Target, glutathione transferase from Gammaproteobacteria: MSNVTLYGFPLSTYVRTARIALAEKGVSYEHLPFEPNTDDMLAVNPTGKVPAFKHGDFVLYETLAITNYIDQAFDGPALQPADAKERAIMNQWISYINAYIFPVMVHEIVLFRFEILPMDQSVIDEAIPKTKEQLTLLEQTLSANDYLAGSTASLADYFLYPILAYLGMVPEASLLTDYPGVSAWKARMEEKSSVTESAPAF

Starting minibinder: SKISREEFKELIRELFREFFKEFREARKSGGSPLSGKDVRREFKKKIKENKDFSDEYLDEAKAALRLFLMFLFQ

Predicted starting complex, target first:
Amino acid sequence: MSNVTLYGFPLSTYVRTARIALAEKGVSYEHLPFEPNTDDMLAVNPTGKVPAFKHGDFVLYETLAITNYIDQAFDGPALQPADAKERAIMNQWISYINAYIFPVMVHEIVLFRFEILPMDQSVIDEAIPKTKEQLTLLEQTLSANDYLAGSTASLADYFLYPILAYLGMVPEASLLTDYPGVSAWKARMEEKSSVTESAPAF
Amino acid sequence: SKISREEFKELIRELFREFFKEFREARKSGGSPLSGKDVRREFKKKIKENKDFSDEYLDEAKAALRLFLMFLFQ
């Protein structure tokens, strides 16, 4: 009896990261699709953000904390490299993804293309060179390695994939054609059952 | 004088563009972004200033506000 609950609306990229981690570990869980800043969500996360997580009486929030706990608390494949340098590279990527990639690709491109924000082409236009800079940095690693921290997938890849899945659904997906290492990585991620099982229902 | 559906939609679009602009500027400067509470308060203020529209338009604007808050403040 896992007695595991994941809280947060399915279309959140960070909720998907947690779902990928749970799927990689083969953990059964209940998914409650609470929306940010609702009373239900605030009861399990004082910041009101998604996701939140519960295992028995243990309640936790912040996607990085949640995925680290999932990695250590449940049997299954390791989600983080054991090697200190590889783990450092994983964490460097996670920090960069959360601080720079998510605000640009999601907030400044995807949300406009999904019509969640009223279209403002000037914001997208300003985001394009930032996105190219980020894809160039990713390409330097992914042309030489199968995954962000080495030869096997780690939490860094699971943080990145939901973002690039959404970017791949909008016209700016055409940018990816100039980055074959990133494109190959995305296809490799899409072969994983944890990735297909975690796809949000539309 | 009553505003049209299209005039109301544009008023709401401009309000959300202003909210996003402030959110982005706060992020760039390391300042505090607008909270979801601030966004709701300014939305209500704008609606109160422009009461000459149908209830159907308001329902549509509220649905748009819900999505804005859900995805931008996730």

All structures and outcomes described here are computational predictions, and no effect on binding was measured in an experiment.

## Mutant 1

The starting binder, the first parent, received F16Y, R17K and M70L. In its helix 1, F16 lay against target P118 and R17 hydrogen-bonded to the backbone of target M119; in helix 3, M70 touched target F9, E35 and P36.

The mutant ranked far lower. L70 kept the same neighbors, but Y16 shifted to target L117, K17 had no lasting contact, and binder Q74 lost its backbone hydrogen bond with target V50. Those lost bonds may have outweighed new ones elsewhere.

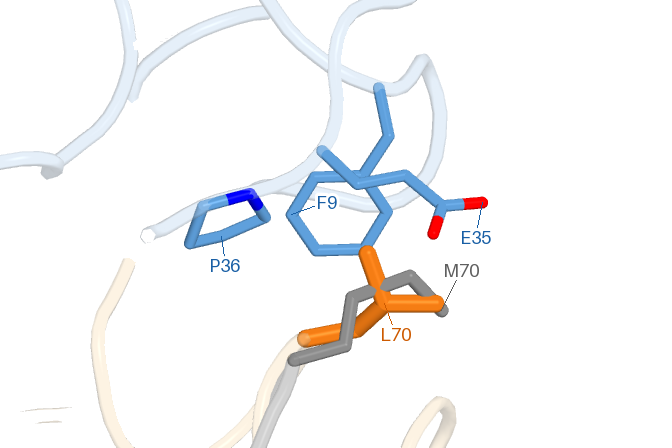
M70L beside target F9, E35 and P36, with the old side chain gray, the new one orange and target residues blue. Each close-up shows one of several predicted models, with close polar atoms joined by dashes; the description keeps to bonds found in a majority of the models.

## Mutant 2

K21R, F53L and A64R changed residues in helix 1, a loop and helix 3, none in steady contact with the target.

The calculation favored this mutant, and it became the parent. R64 reached target P118 and hydrogen-bonded to the backbone of target E115, plausibly because arginine extends far beyond alanine. Binder R17 also traded its M119 bond for a salt bridge with target D120. R21 and L53 made no steady contact, but their share cannot be separated.

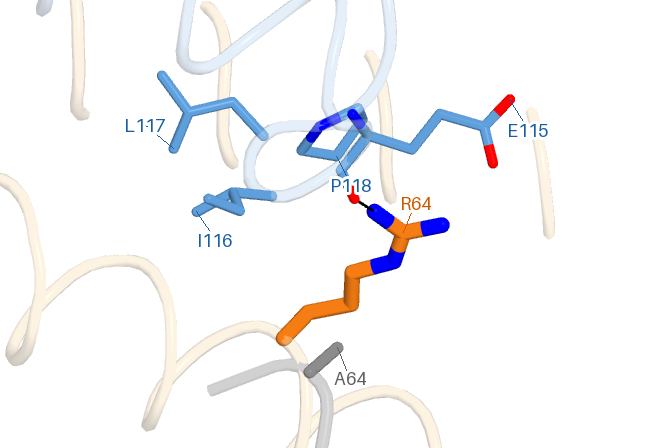
A64R beside target E115, I116, L117 and P118.

## Mutant 3

R13Q, F16W, R27F and F71Y came next. R13 had grazed target P118 and M119, and F16 had touched P118. R27 had met target P103, hydrogen-bonded to H107 and formed a salt bridge with E108, while F71 sat among target F9, L11, L111 and I116.

The result was strongly disfavored, with no reliable binding pose. Phenylalanine cannot supply R27's polar bonds, and a hydroxyl at 71 may suit its greasy surroundings poorly.

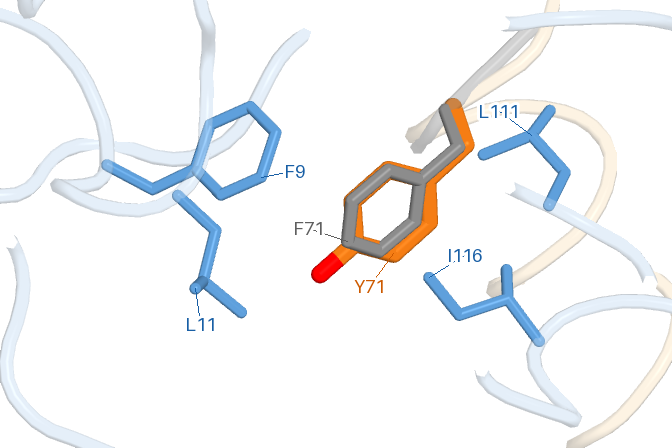
F71Y among target F9, L11, L111 and I116.

## Mutant 4

R13L, F20L and F23Y all fell in helix 1. R13 was peripheral, F20 contacted target H107, E108, F112, L117 and V123, and F23 leaned on H107.

This combination ranked far below the parent and could not be placed with confidence. Leucine may fill the broad patch under position 20 less well than an aromatic ring.

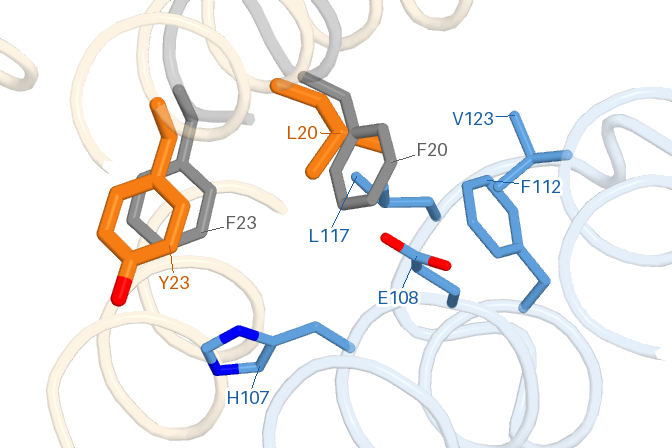
F20L and F23Y near target H107, E108, F112, L117 and V123.

## Mutant 5

R13Q and F16R, near target P118, were combined with F68Y and F71I. F68 had rested on target L117, and F71 in the hydrophobic cluster around target L11 and L111.

The calculation heavily disfavored the mutant and left its docking uncertain. Added polarity at 16 and 68 and a smaller, branched residue at 71 could each have disturbed nonpolar packing.

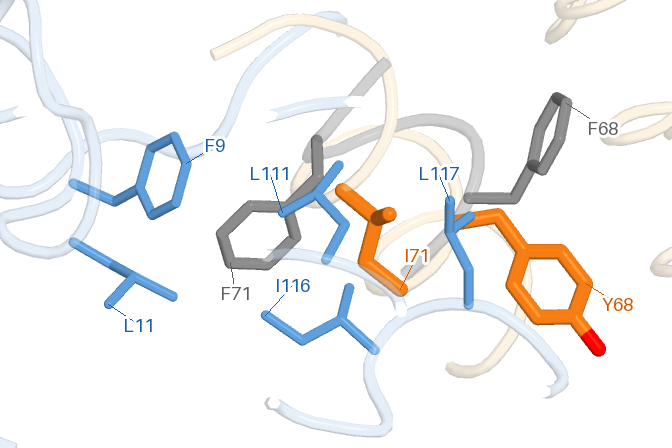
F71I and F68Y near target F9, L11, L111, I116 and L117.

## Mutant 6

The mutations were F16Y, R24G, F68Q and L72I. F16 and F68 had covered target P118 and L117, and L72 had touched target H107, L111 and L117. R24 had formed salt bridges with target E108 and E126, close to the like charge of K130.

The ranking fell steeply, and no dependable complex emerged. Glycine removes those bridges and tends to destabilize helices, making it one likely contributor.

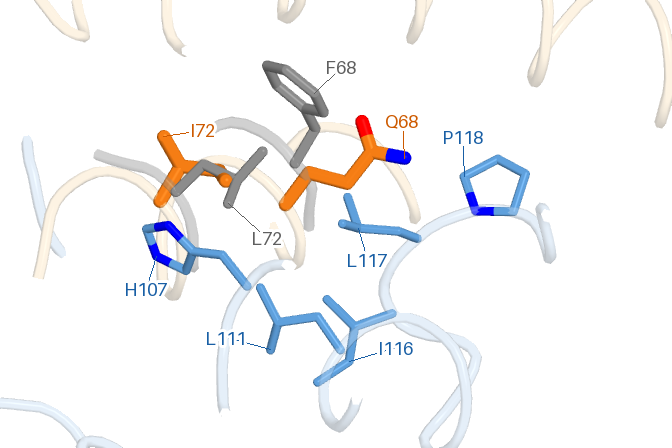
L72I and F68Q near target H107, L111, I116, L117 and P118.

## Mutant 7

K28N and E42I replaced residues without steady target contacts. F73Y changed one whose backbone hydrogen-bonded to target N37.

The mutant ranked higher and took over as parent. Y73 kept the backbone bond, while N28 and I42 stayed off the interface. Binder R27 gained a hydrogen bond to the backbone of target P103, and R24 lost its bridge to target E108. These small shifts do not clearly explain the gain.

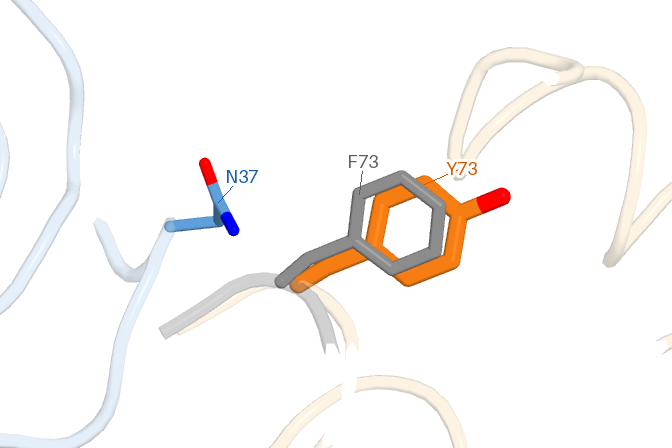
F73Y beside target N37.

## Mutant 8

R13D, F16L, K48R and F68M were made together. R13 had brushed target P118 and M119, F16 had touched P118, and F68 had touched target L117; K48 had no steady partner.

This set was favored and carried forward. D13 and L16 both met P118, M68 kept L117, and R48 remained uninvolved. Binder R17 returned from target D120 to the M119 backbone, while R64 and Y73 lost their hydrogen bonds to the target. Smaller or more flexible side chains may fit this loop better, though no mutation was isolated.

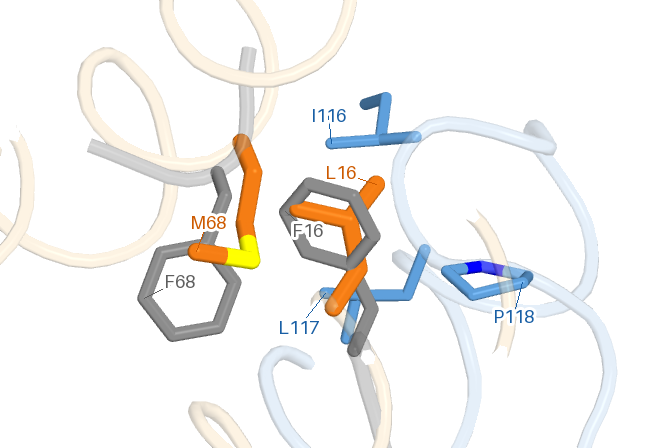
F68M and F16L beside target I116, L117 and P118.

## Mutant 9

R17L, L72H and Q74Y altered residues engaged with the target. R17 had contacted target P118 and the M119 backbone, and L72 target H107. The terminal Q74 had touched target F9, S12 and F102, hydrogen-bonding to S12 and, backbone to backbone, to V50.

The new sequence ranked much lower. L17 met target F112 and P118, H72 met H107 and L111, and Y74 met Y14 and F102 while keeping the V50 bond. These contacts apparently did not compensate for the lost bonds to M119 and S12.

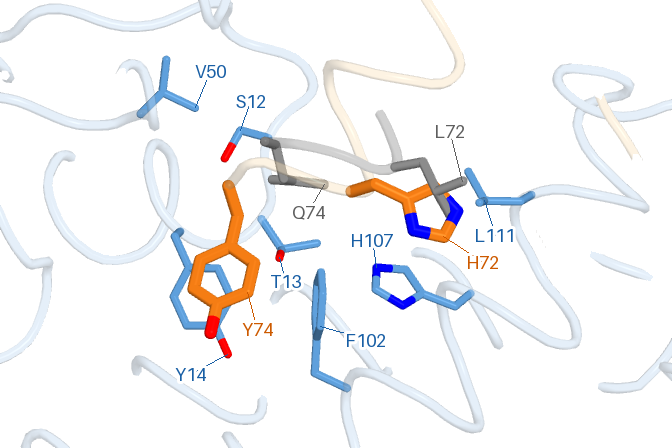
Q74Y and L72H near target S12, T13, Y14, V50, F102, H107 and L111.

## Mutant 10

F20Y came with G31K, D38E and L67I. F20 had lain against target H107, F112, L117 and V123, and L67 against target I116; G31 and D38 had no steady contacts.

The ranking was essentially unchanged, so the parent stayed. Y20 hydrogen-bonded to the H107 backbone and kept the other neighbors, I67 still touched I116, and K31 and E38 remained unengaged. Binder R24 gained a salt bridge to target E108 as R27 lost one. Tyrosine seems tolerated here, perhaps because its hydroxyl finds a partner.

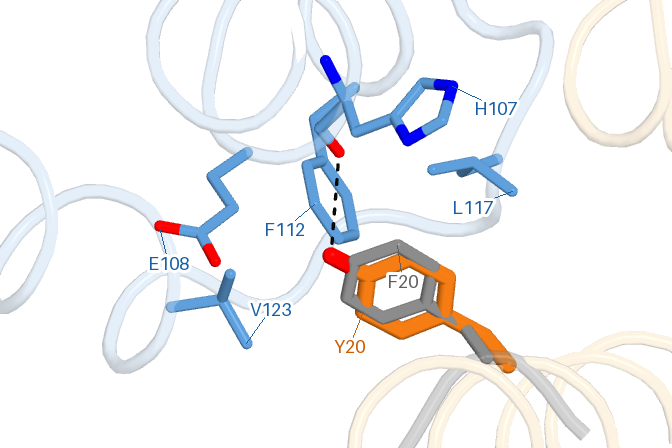
F20Y among target H107, E108, F112, L117 and V123.

## Mutant 11

This mutant carried R21T, F71L and L72I. In the current parent, R21 formed a salt bridge with target D120 and a hydrogen bond with S122. F71 contacted target F9, L11, L111 and I116, and L72 target H107.

It was sharply disfavored. T21 lost both partners, and L71 kept L111 and I116 but not F9 or L11. New backbone hydrogen bonds from L71 and I72 to H107 accompanied the change. The shorter side chains at 21 and 71 probably lacked the necessary reach.

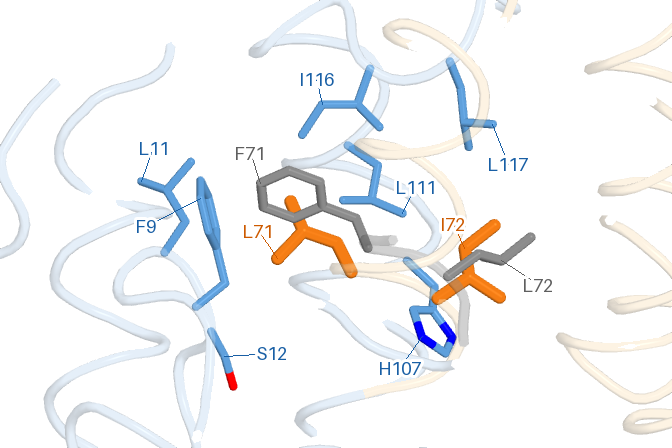
F71L and L72I near target F9, L11, S12, H107, L111, I116 and L117.

## Mutant 12

R17I and R27F replaced arginines bonded to target M119 and to target H107 and E108, respectively. F71L and L72Y changed the residues facing the target's hydrophobic cluster and H107.

The mutant landed far beneath the parent, without a trustworthy pose. Losing both arginines' polar bonds is a plausible cause, as is reshaping the end of helix 3.

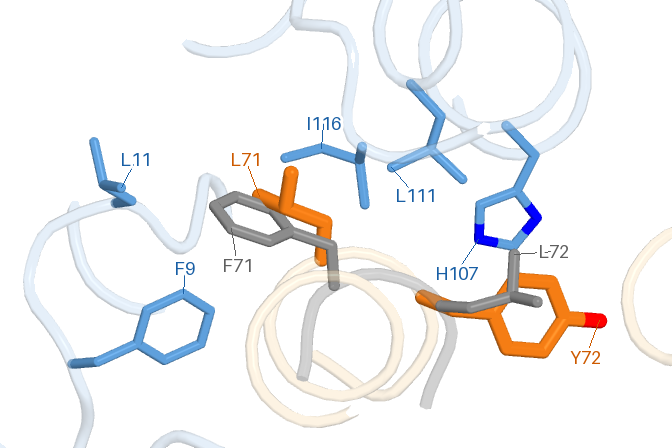
F71L and L72Y near target F9, L11, H107, L111 and I116.

## Mutant 13

F20Y was combined with R27V, R64M and L67V. F20 had covered the patch around target F112, and R27 had engaged target P103, H107 and E108. R64 only skimmed target P118, and L67 touched target I116.

The calculation ranked it lower. Y20 again bonded to the H107 backbone and V67 kept I116, but V27 and M64 had no steady contacts. Since F20Y was tolerated in mutant 10, losing R27 is the leading suspect.

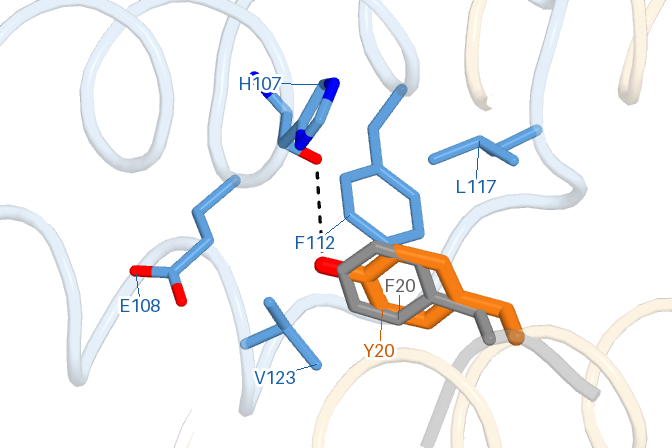
F20Y beside target H107, E108, F112, L117 and V123.

## Mutant 14

L16M, F20W, R27H and M70I spanned helices 1 and 3. L16 had touched target P118, F20 the target's F112 patch, R27 target P103, H107 and E108, and M70 target F9, E35 and P36.

A large drop in rank followed. M16 and W20 kept the old neighbors, W20 adding E108, while I70 exchanged E35 for target S12. H27 lost steady contact, and binder R17, R21 and F71 lost interactions with target M119, D120 and F9, respectively. Histidine may be too short, and tryptophan's bulk may have shifted the binder.

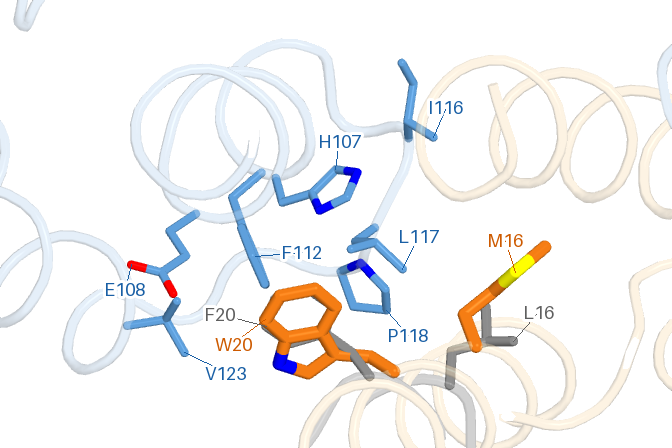
F20W and L16M near target H107, E108, F112, I116, L117, P118 and V123.

## Mutant 15

R64L, L67I and L72E all lay in helix 3, where the old residues had grazed target P118, touched I116 and touched H107, respectively.

The mutant was strongly disfavored, and its binding mode was unresolved. L67I had been tolerated in mutant 10 and R64's contact was marginal, which points toward the cost of a charge in L72's largely nonpolar setting.

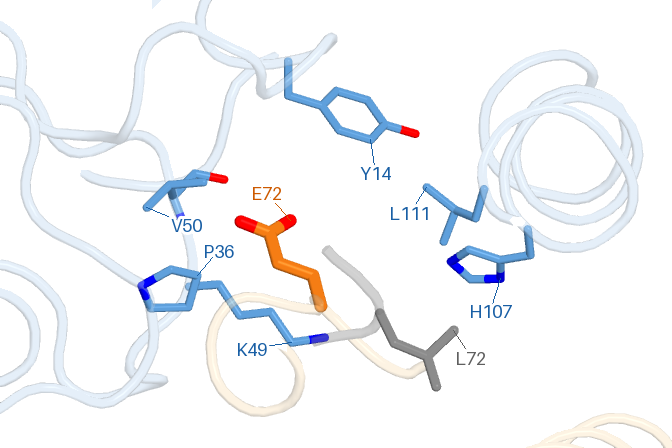
L72E, laid onto the parent's pose, with target Y14, P36, K49, V50, H107 and L111.

## Mutant 16

R27K, L72A and Q74Y changed two residues contacting target H107, along with the glutamine hydrogen-bonded to target S12 and V50.

These ranked far lower, again with no convincing pose. Lysine keeps the charge but not arginine's hydrogen-bonding geometry, alanine offers little packing, and tyrosine had lost the S12 bond in mutant 9; any could have contributed.

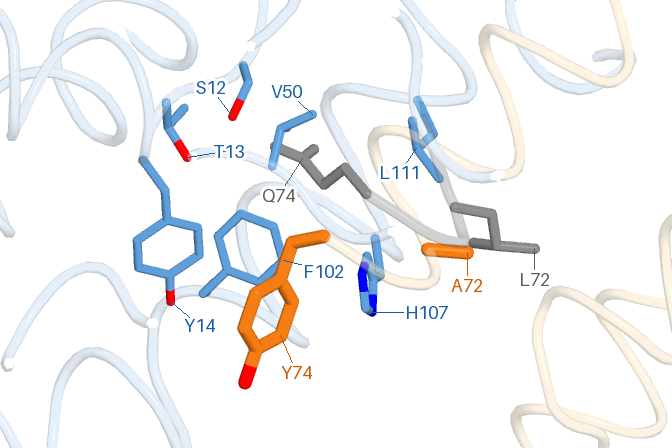
Q74Y and L72A near target S12, T13, Y14, V50, F102, H107 and L111.

## What the predictions favor

The best design was mutant 8, which included the mutations of mutants 2 and 7. It ranked far above the start, with a confidently predicted interface.

Final sequence: SKISREEFKELIDELLREFFREFREARNSGGSPLSGKDVRRIFKKKIRENKDLSDEYLDEAKARLRLMLMFLYQ

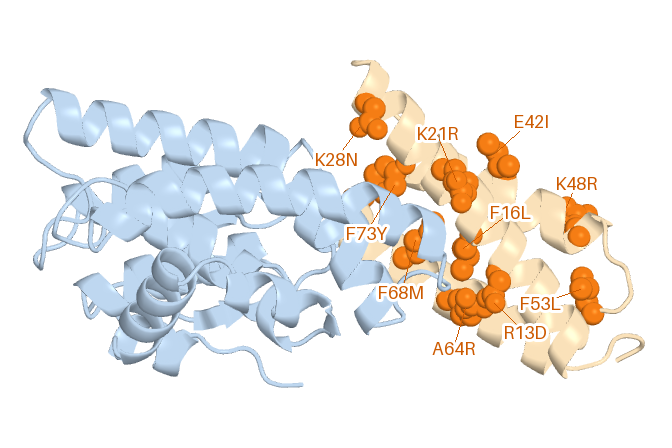
The final complex, with the target pale blue, the binder pale orange and side chains differing from the start as orange spheres.

Because mutations always came in groups, each preference is an inference. The predictions favored a hydrophobic center: binder F71 against target F9, L11, L111 and I116, and phenylalanine or tyrosine at 20 against target F112, L117 and V123. Around it, binder F23 and L72 met target H107, and M70 met target F9 and P36. Moderately sized nonpolar residues, binder L16, L67 and M68, suited the target's I116 to P118 loop.

At the edges, the calculation preferred long polar side chains: binder R17 for the target's M119 backbone, R21 for D120 and S122, R24 for E126, R27 for H107 and E108, and Q74 for S12.

The predictions argue against trading away these arginines, adding polar groups at 68 or 72, or replacing F71, L72 or Q74, even conservatively. The favored mutants removed none of those anchors and retuned the periphery.